The starting design was a 93-residue helical minibinder with no reliably predicted seat on its target, an ATP-binding cassette domain-containing protein from Pseudomonadota.

Target: MPRDDGVGRRDDAAPEAGATPHAVISARGIESRFGSTVVHVNLDLDVRRGEILGIVGGSGSGKSVLMRTLAGLRAPQAGEVRLLGEPLHGLSRNRAMAIRQRVGVMFQGGALFSSLDVLANVSFPMQKHTALGARAITALARMKLSMVGLSPEAEHRAPQALSGGMVKRVALARAMALDPEVLFLDEPSAGLDPVGAAALDDLILSLAGDLGLTICLISHDLDSLWRVTDRVAFLAEKRIVAVEPMRRLSEHAHPEIKAYFAGPRAQAAKERAWNSR

Starting design: MSFTEEQLDSLKDSLEEVFDKIKEKIENTDDEEIKEELYDKLDDLLYYVIKYDFLYYDAFGGEDNFSDSTKDFQDELKDEIDELKDEIDEYRN

Computed backbone of the complex, before any changes:
Amino acid sequence: MPRDDGVGRRDDAAPEAGATPHAVISARGIESRFGSTVVHVNLDLDVRRGEILGIVGGSGSGKSVLMRTLAGLRAPQAGEVRLLGEPLHGLSRNRAMAIRQRVGVMFQGGALFSSLDVLANVSFPMQKHTALGARAITALARMKLSMVGLSPEAEHRAPQALSGGMVKRVALARAMALDPEVLFLDEPSAGLDPVGAAALDDLILSLAGDLGLTICLISHDLDSLWRVTDRVAFLAEKRIVAVEPMRRLSEHAHPEIKAYFAGPRAQAAKERAWNSR
Amino acid sequence: MSFTEEQLDSLKDSLEEVFDKIKEKIENTDDEEIKEELYDKLDDLLYYVIKYDFLYYDAFGGEDNFSDSTKDFQDELKDEIDELKDEIDEYRN
Repeated sequence: MPRDDGVGRRDDAAPEAGATPHAVISARGIESRFGSTVVHVNLDLDVRRGEILGIVGGSGSGKSVLMRTLAGLRAPQAGEVRLLGEPLHGLSRNRAMAIRQRVGVMFQGGALFSSLDVLANVSFPMQKHTALGARAITALARMKLSMVGLSPEAEHRAPQALSGGMVKRVALARAMALDPEVLFLDEPSAGLDPVGAAALDDLILSLAGDLGLTICLISHDLDSLWRVTDRVAFLAEKRIVAVEPMRRLSEHAHPEIKAYFAGPRAQAAKERAWNSR
Repeated sequence: MSFTEEQLDSLKDSLEEVFDKIKEKIENTDDEEIKEELYDKLDDLLYYVIKYDFLYYDAFGGEDNFSDSTKDFQDELKDEIDELKDEIDEYRN
């Protein structure tokens, strides 16, 4: 039967298929391999609309591999990733290009074109994907730069003249250029001093809270995880073993999760989060 | 400079070269259909720039660095950039 309860699935329990979950990204049955090395197997994960989801796990757990797969940058060997119900992998070229516009990615390196100044790097995606003229594109790009806290003096600098924190902010502005459905941030505060890292955390909170952006991030900064995330997905046993707010995750019974929170740095970060209530 | 650093610098240079080529060809054509095709190549290029950034992170100290996967990813990206370069060269001035 092509439809049984109006959502295009035949079984009577198919409410999750075509139902209105809050997920922007859904991953089901993910298997990831590199050569003979199996990194993930039977991995399921959702990224919910308007949330900040953190991904954590031990060394070698495949956090970056998972983020690549969720962002549409690497096809899994098995399973499926969907953006608002549409597949991210195995698409025709035109379909893949349309989907790329809906996903914003900021990786640790920033990946700015050295031949373009700041303004041009941010406006680069807008050239094809808007009907806007040059003056309107410039105005929109300046707005994105303002949203990430860069002053107007910075807009004509070459990437080589920027601090690492400024590079990250420019890359974030470019990632937001087309108002994506979801932003993926890989170690967004890495390499920043504590003041700069806190300022970036405040920006991330503002993007999700004030603008309703959906954000998925990797961070080893435990204070940031406590401060900014709505939920954290714990990667262990080659899959996601828990998805919980940091408070509930810190009390989880899974041995690897207990070990993650048992260290002195993790305890100190928990105490700071607890005392700031 | 290490072998990996030299290869990454070469990939970065190739990305910049392809960008400059696409920009020049867009500026030198009045054919709107060709412009649209070249803008599609800019989308491909942006996607490869993002892959390069991820490769850079894997090469220089990601906790999840898998050396065989890094080499495979690097080789794949190089082939993709070279293919894009060849496609761009097929467009006449």

Every structure and binding verdict here came from computation, not measurement. Each mutant was compared with the reference, the best design up to that point. Residues belong to the binder unless marked as the target's.

## Mutant 1

Y47->W and F54->Y changed two helix 2 aromatics that had no known partners. They tightened the binder's predicted hold and were carried forward. A pose emerged, with W47 against target L73 and R100, and Y54 against target R68 and F107. The larger ring, the added hydroxyl or both may have anchored it.

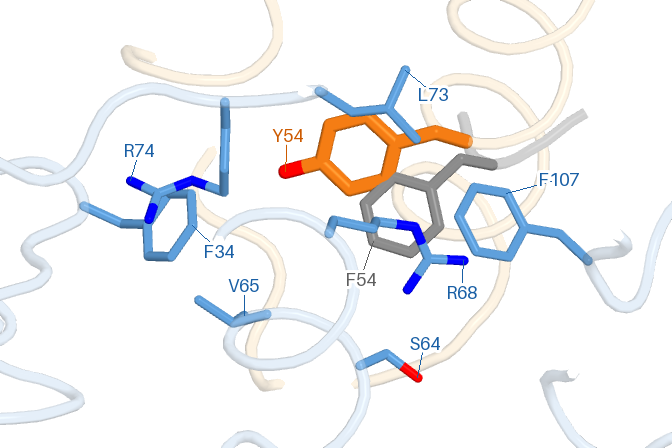
F54->Y (old side chain gray, new orange) near target S64, R68 and F107 (blue). The close-ups each come from a single predicted structure, whose polar contacts are dashed; the discussion ignores those that don't recur across predictions.

## Mutant 2

This mutant combined F19->L, L46->Y and D68->E. F19 had touched target F113 and L116, L46 had met target F124, P125 and R174, and D68 had no regular partner. The mutations likely made a far tighter binder, as modelled, and were kept.

L19, on helix 1, additionally reached target F124, while E68 only grazed the target. Y46 kept leucine's neighbors, perhaps filling their pocket better. E16, D53 and Y57 gained hydrogen bonds.

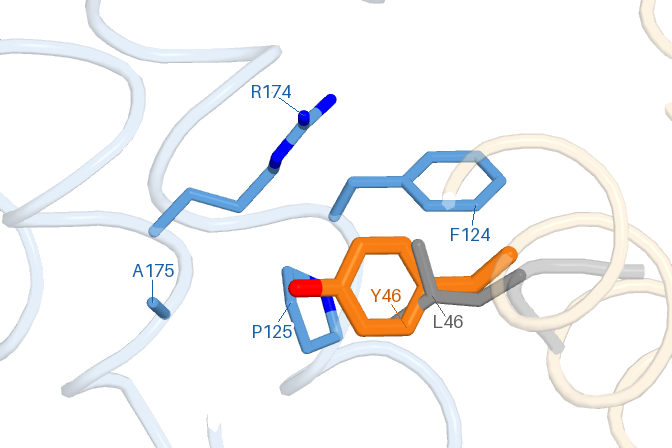
L46->Y among target F124, P125 and R174.

## Mutant 3

K12->R and Y52->E changed residues without lasting contacts, while Y54->R replaced a tyrosine that hydrogen-bonded to target S64 and lay against target R68 and F107. Checked in silico, the set looked like a major downgrade. No dependable pose remained, possibly because R54 put a positive charge beside target R68.

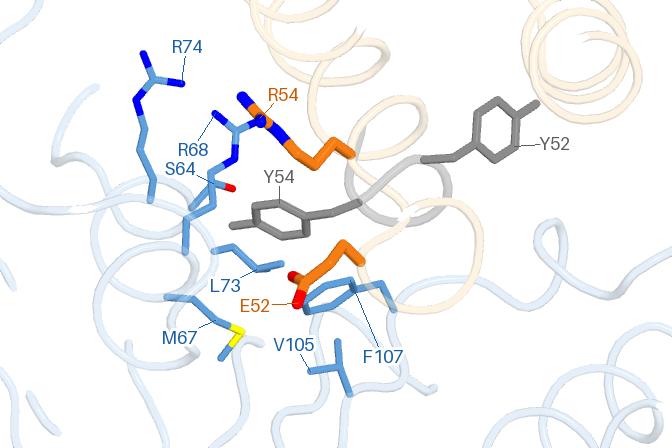
Y54->R and Y52->E, laid onto the reference's pose, with target S64, R68 and F107.

## Mutant 4

Next came D43->F, V49->N, Y57->S and E63->D. D43 had brushed target M97, and V49 had touched target A111 and F113. Y57 had met target Q108, D186 and E187, and E63 target H220. On this prediction binding was stronger, and the mutant became the reference.

F43 nestled among target M97, R100, Q101, P125, K128 and L178, plausibly burying greasy surface that aspartate could not use. N49 hydrogen-bonded to the target backbone at A111, and S57 at Q108 and G109, while D63 met target S59.

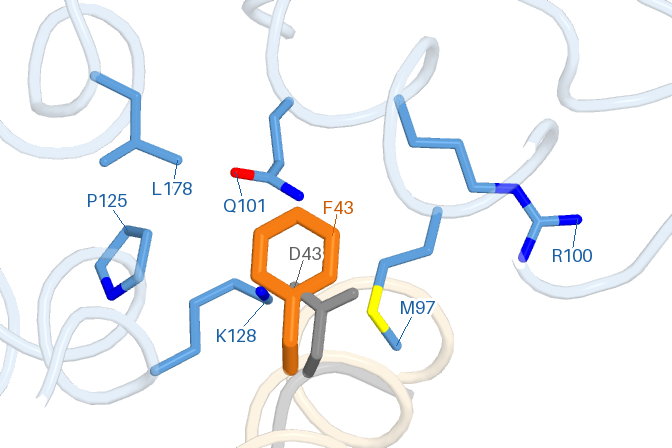
D43->F among target M97, P125, K128 and L178.

## Mutant 5

L19->M, Y39->N, F43->Q and S57->I altered three contacts described above, plus Y39's with target Q127, K128 and T130. With these applied, binding was expected to drop sharply. The binder no longer settled into a clear pose. Two rings had become smaller amides, probably costing packing, and isoleucine lacked serine's hydroxyl.

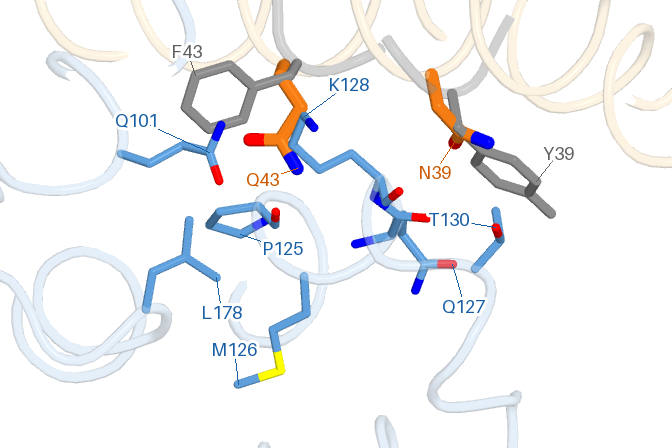
F43->Q and Y39->N, laid onto the reference's pose, with target P125, Q127 and K128.

## Mutant 6

L15->Q changed a residue skimming target F113, and D63->Q a loop residue resting on target S59. The computed call was no real difference, so the reference stood. Both glutamines lightly touched the same partners, suggesting tolerant positions.

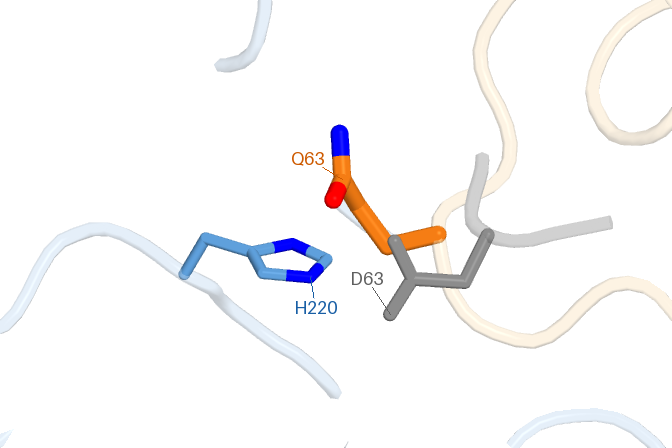
D63->Q near target H220, with the old binder laid onto the new pose.

## Mutant 7

E16->I, Y39->S and Y54->Q replaced a glutamate hydrogen-bonded to target S114 and S115, a ring near target Q127, and another by target R68 and F107. They loosened the predicted hold. I16 and S39 made only faint contact, although Q54 kept both neighbors and bonded to the backbone of target S64. Losing E16's hydrogen bonds and Y39's packing may explain the decline.

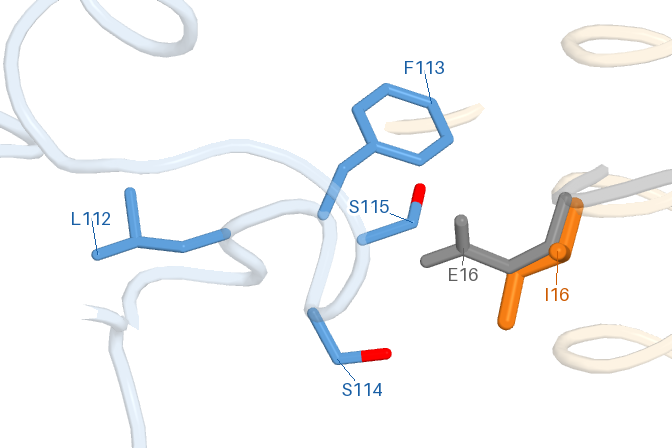
E16->I beside target F113, S114 and S115.

## Mutant 8

D53->A, D58->V and G61->L all lay on helix 2. D53 had hydrogen-bonded to the target backbone from G109 to A111, while D58 and G61 had grazed target R68 and Q108, respectively. The trio likely made a tighter binder, by prediction, and was adopted.

A53 retained contact with target F107, V58 brushed target S64, and L61 leaned on target Q108. K51 gained a bond to the backbone of target L73. Added packing and fewer charges to strip of water may have outweighed D53's lost bonds.

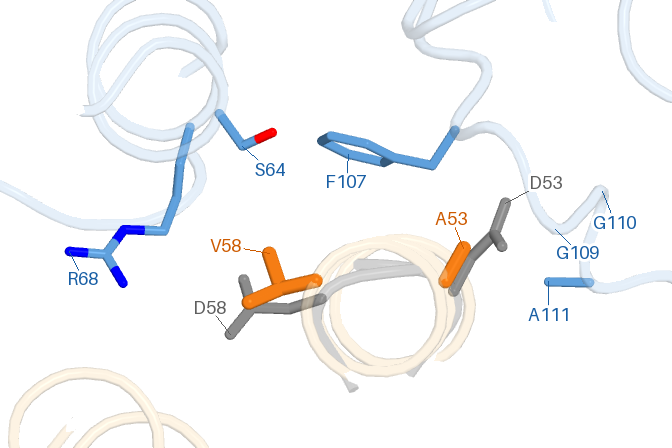
D53->A and D58->V with target S64, R68, F107 and G109.

## Mutant 9

K12->Y, K23->L and E36->D changed residues that scarcely reached the target, at its L112 and S114, its L116 and its T130, respectively. In silico, they looked like a downgrade. Y12 hydrogen-bonded to target L112 and S114, while L23 and D36 stayed marginal. However, K51's bond and A53's packing disappeared, perhaps because the binder shifted.

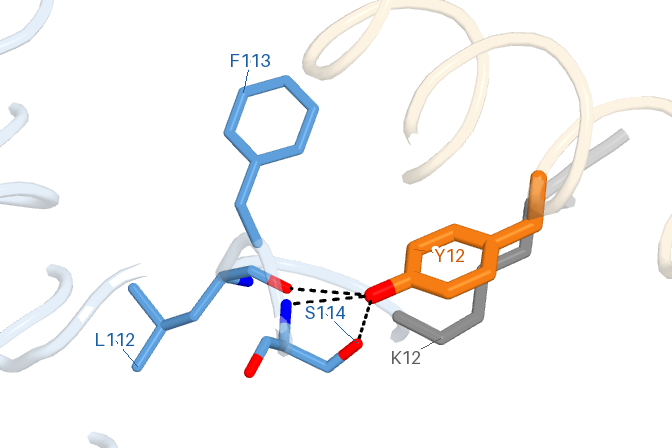
K12->Y beside target L112, F113 and S114.

## Mutant 10

This mutant carried D40->F, Y46->W and E68->Q. D40 had formed a salt bridge with target K128, Y46 had sat among target F124, P125 and R174, and E68 had skimmed the region of target F34. On this prediction, binding was much weaker.

F40 touched target M97 but could form no salt bridge, and Q68 had no lasting partner. W46 lost target R174 and F43 lost target P125, suggesting that tryptophan was too bulky.

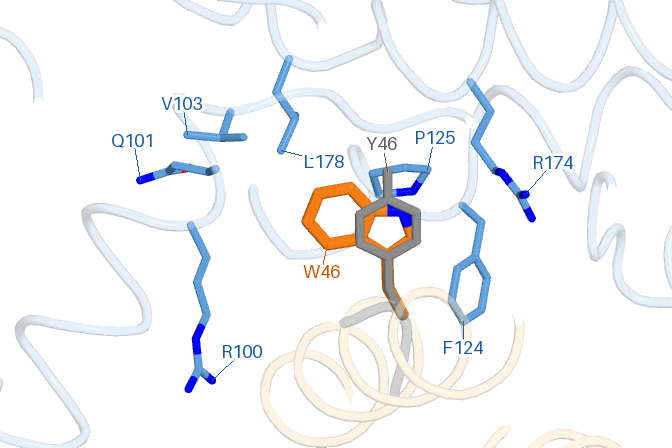
Y46->W among target F124, P125 and R174.

## Mutant 11

M1->S changed the free terminus, while S69->Y and D72->E changed helix 3 residues touching target F34 and grazing target R74, respectively. With these applied, predicted binding stayed about flat, and none was kept. Y69 additionally reached target V39, V65 and R68, and E72 formed a salt bridge with target R74. The contacts did not explain the lack of gain.

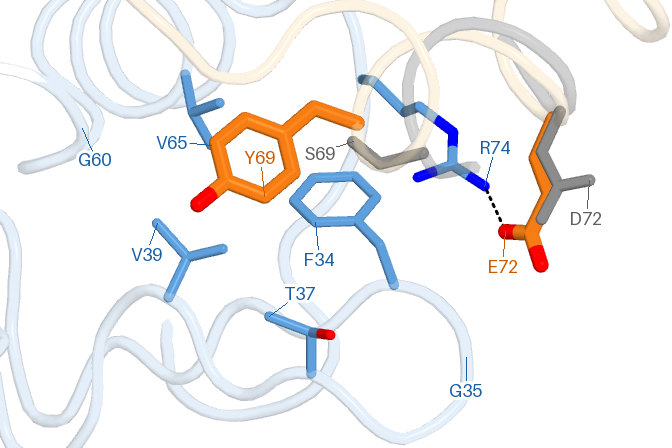
S69->Y and D72->E with target F34, V39, V65 and R74.

## Mutant 12

S69->Y and D72->E, near target F34 and R74, returned without the terminal mutation. The computed call was again little difference. Y69 lay against target F34 and T37 and the salt bridge reappeared, but K51's bond was lost. Both mutants suggested that extra contacts here added little.

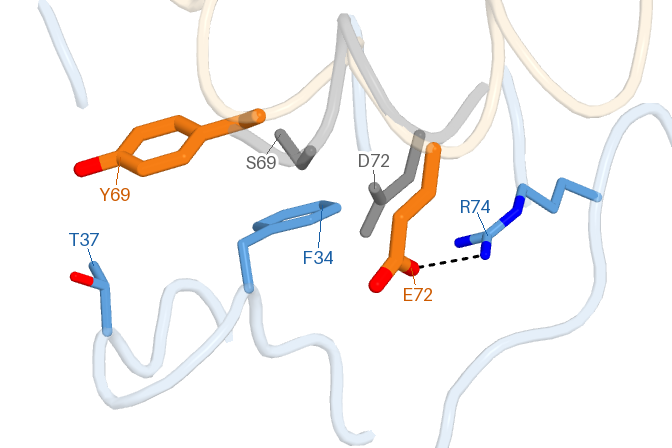
S69->Y and D72->E with target F34, T37 and R74.

## Mutant 13

F43->E, W47->Y and L61->D replaced hydrophobic residues lying by target P125, L73 and Q108, respectively. They left the modelled hold looser.

E43 formed a salt bridge with target K128 but lost target R100 and P125. Y47 kept its neighbors and bonded to the backbone of target G72, while D61 sat near target D186 and E187. Reduced packing and repulsion between acids probably outweighed the new bonds.

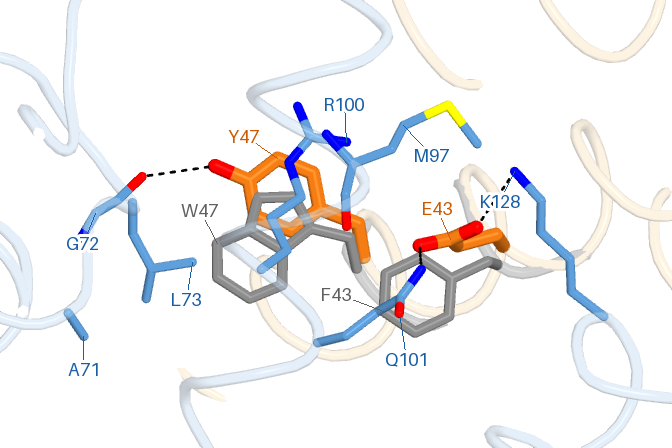
F43->E and W47->Y with target G72, L73, R100 and K128.

## Mutant 14

E36->D and S69->Y paired a residue just reaching target T130 with one resting on target F34. The predicted binder was neither clearly tighter nor looser. D36 and Y69 hydrogen-bonded to target T130 and T37, respectively, gains perhaps offset by the loss of K51's bond.

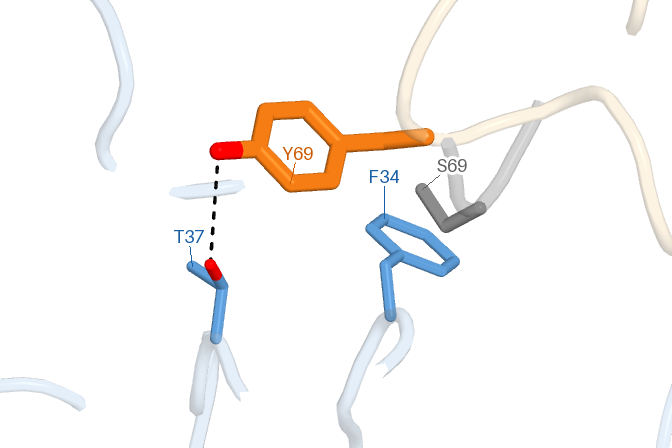
S69->Y beside target F34 and T37.

## Mutant 15

E16->D, Y39->F, L45->I and W47->R altered residues contacting target S114, Q127, F113 and R100, respectively. Checked in silico, they looked like a severe downgrade, with no trustworthy pose. R47 may have been repelled by target R100, and the shorter D16 may have missed glutamate's hydrogen bonds.

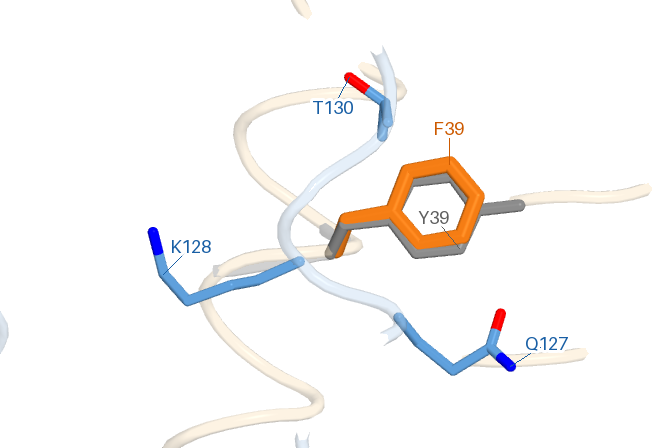
Y39->F, laid onto the reference's pose, with target Q127, K128 and T130.

## What the predictions favored

The best design was mutant 8, which accumulated the mutations of mutants 1, 2, 4 and 8 and was predicted to bind far better than the start.

Final design: MSFTEEQLDSLKDSLEEVLDKIKEKIENTDDEEIKEELYDKLFDLYWYNIKYAYLYSVAFLGDDNFSESTKDFQDELKDEIDELKDEIDEYRN

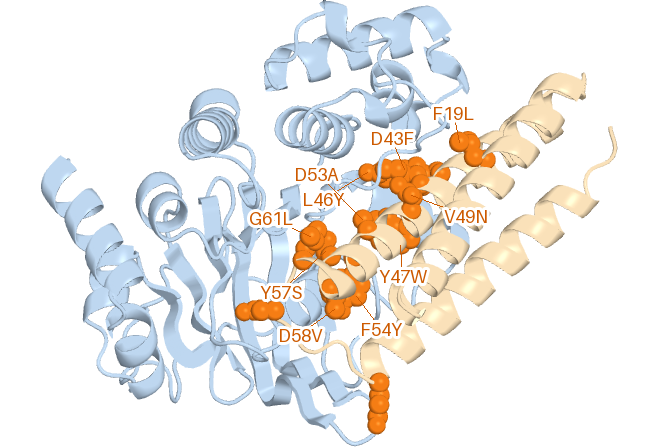
The final complex, with the target pale blue, the binder pale orange and side chains differing from the start as orange spheres.

Mutations always came in groups, so each position's preference was an inference. The predictions favored an aromatic face on helix 2: Y39 by target Q127, F43 by target M97 and P125, Y46 by target F124 and R174, W47 by target L73 and R100, and Y54 by target R68 and F107. Such rings suit both hydrophobic residues and the long side chains of arginine and lysine.

Around that face, they favored leucine at 19 and 61, small residues at 53 and 57, and well-placed polar groups: E16 for target S114 and S115, N49 for the backbone of target A111, and D40 for target K128. Extra contacts at 69 and 72 brought no clear benefit. The predictions argued against arginine at 47 or 54, an acid at 61, tryptophan at 46, a polar residue at 43, and replacing E16 or Y39.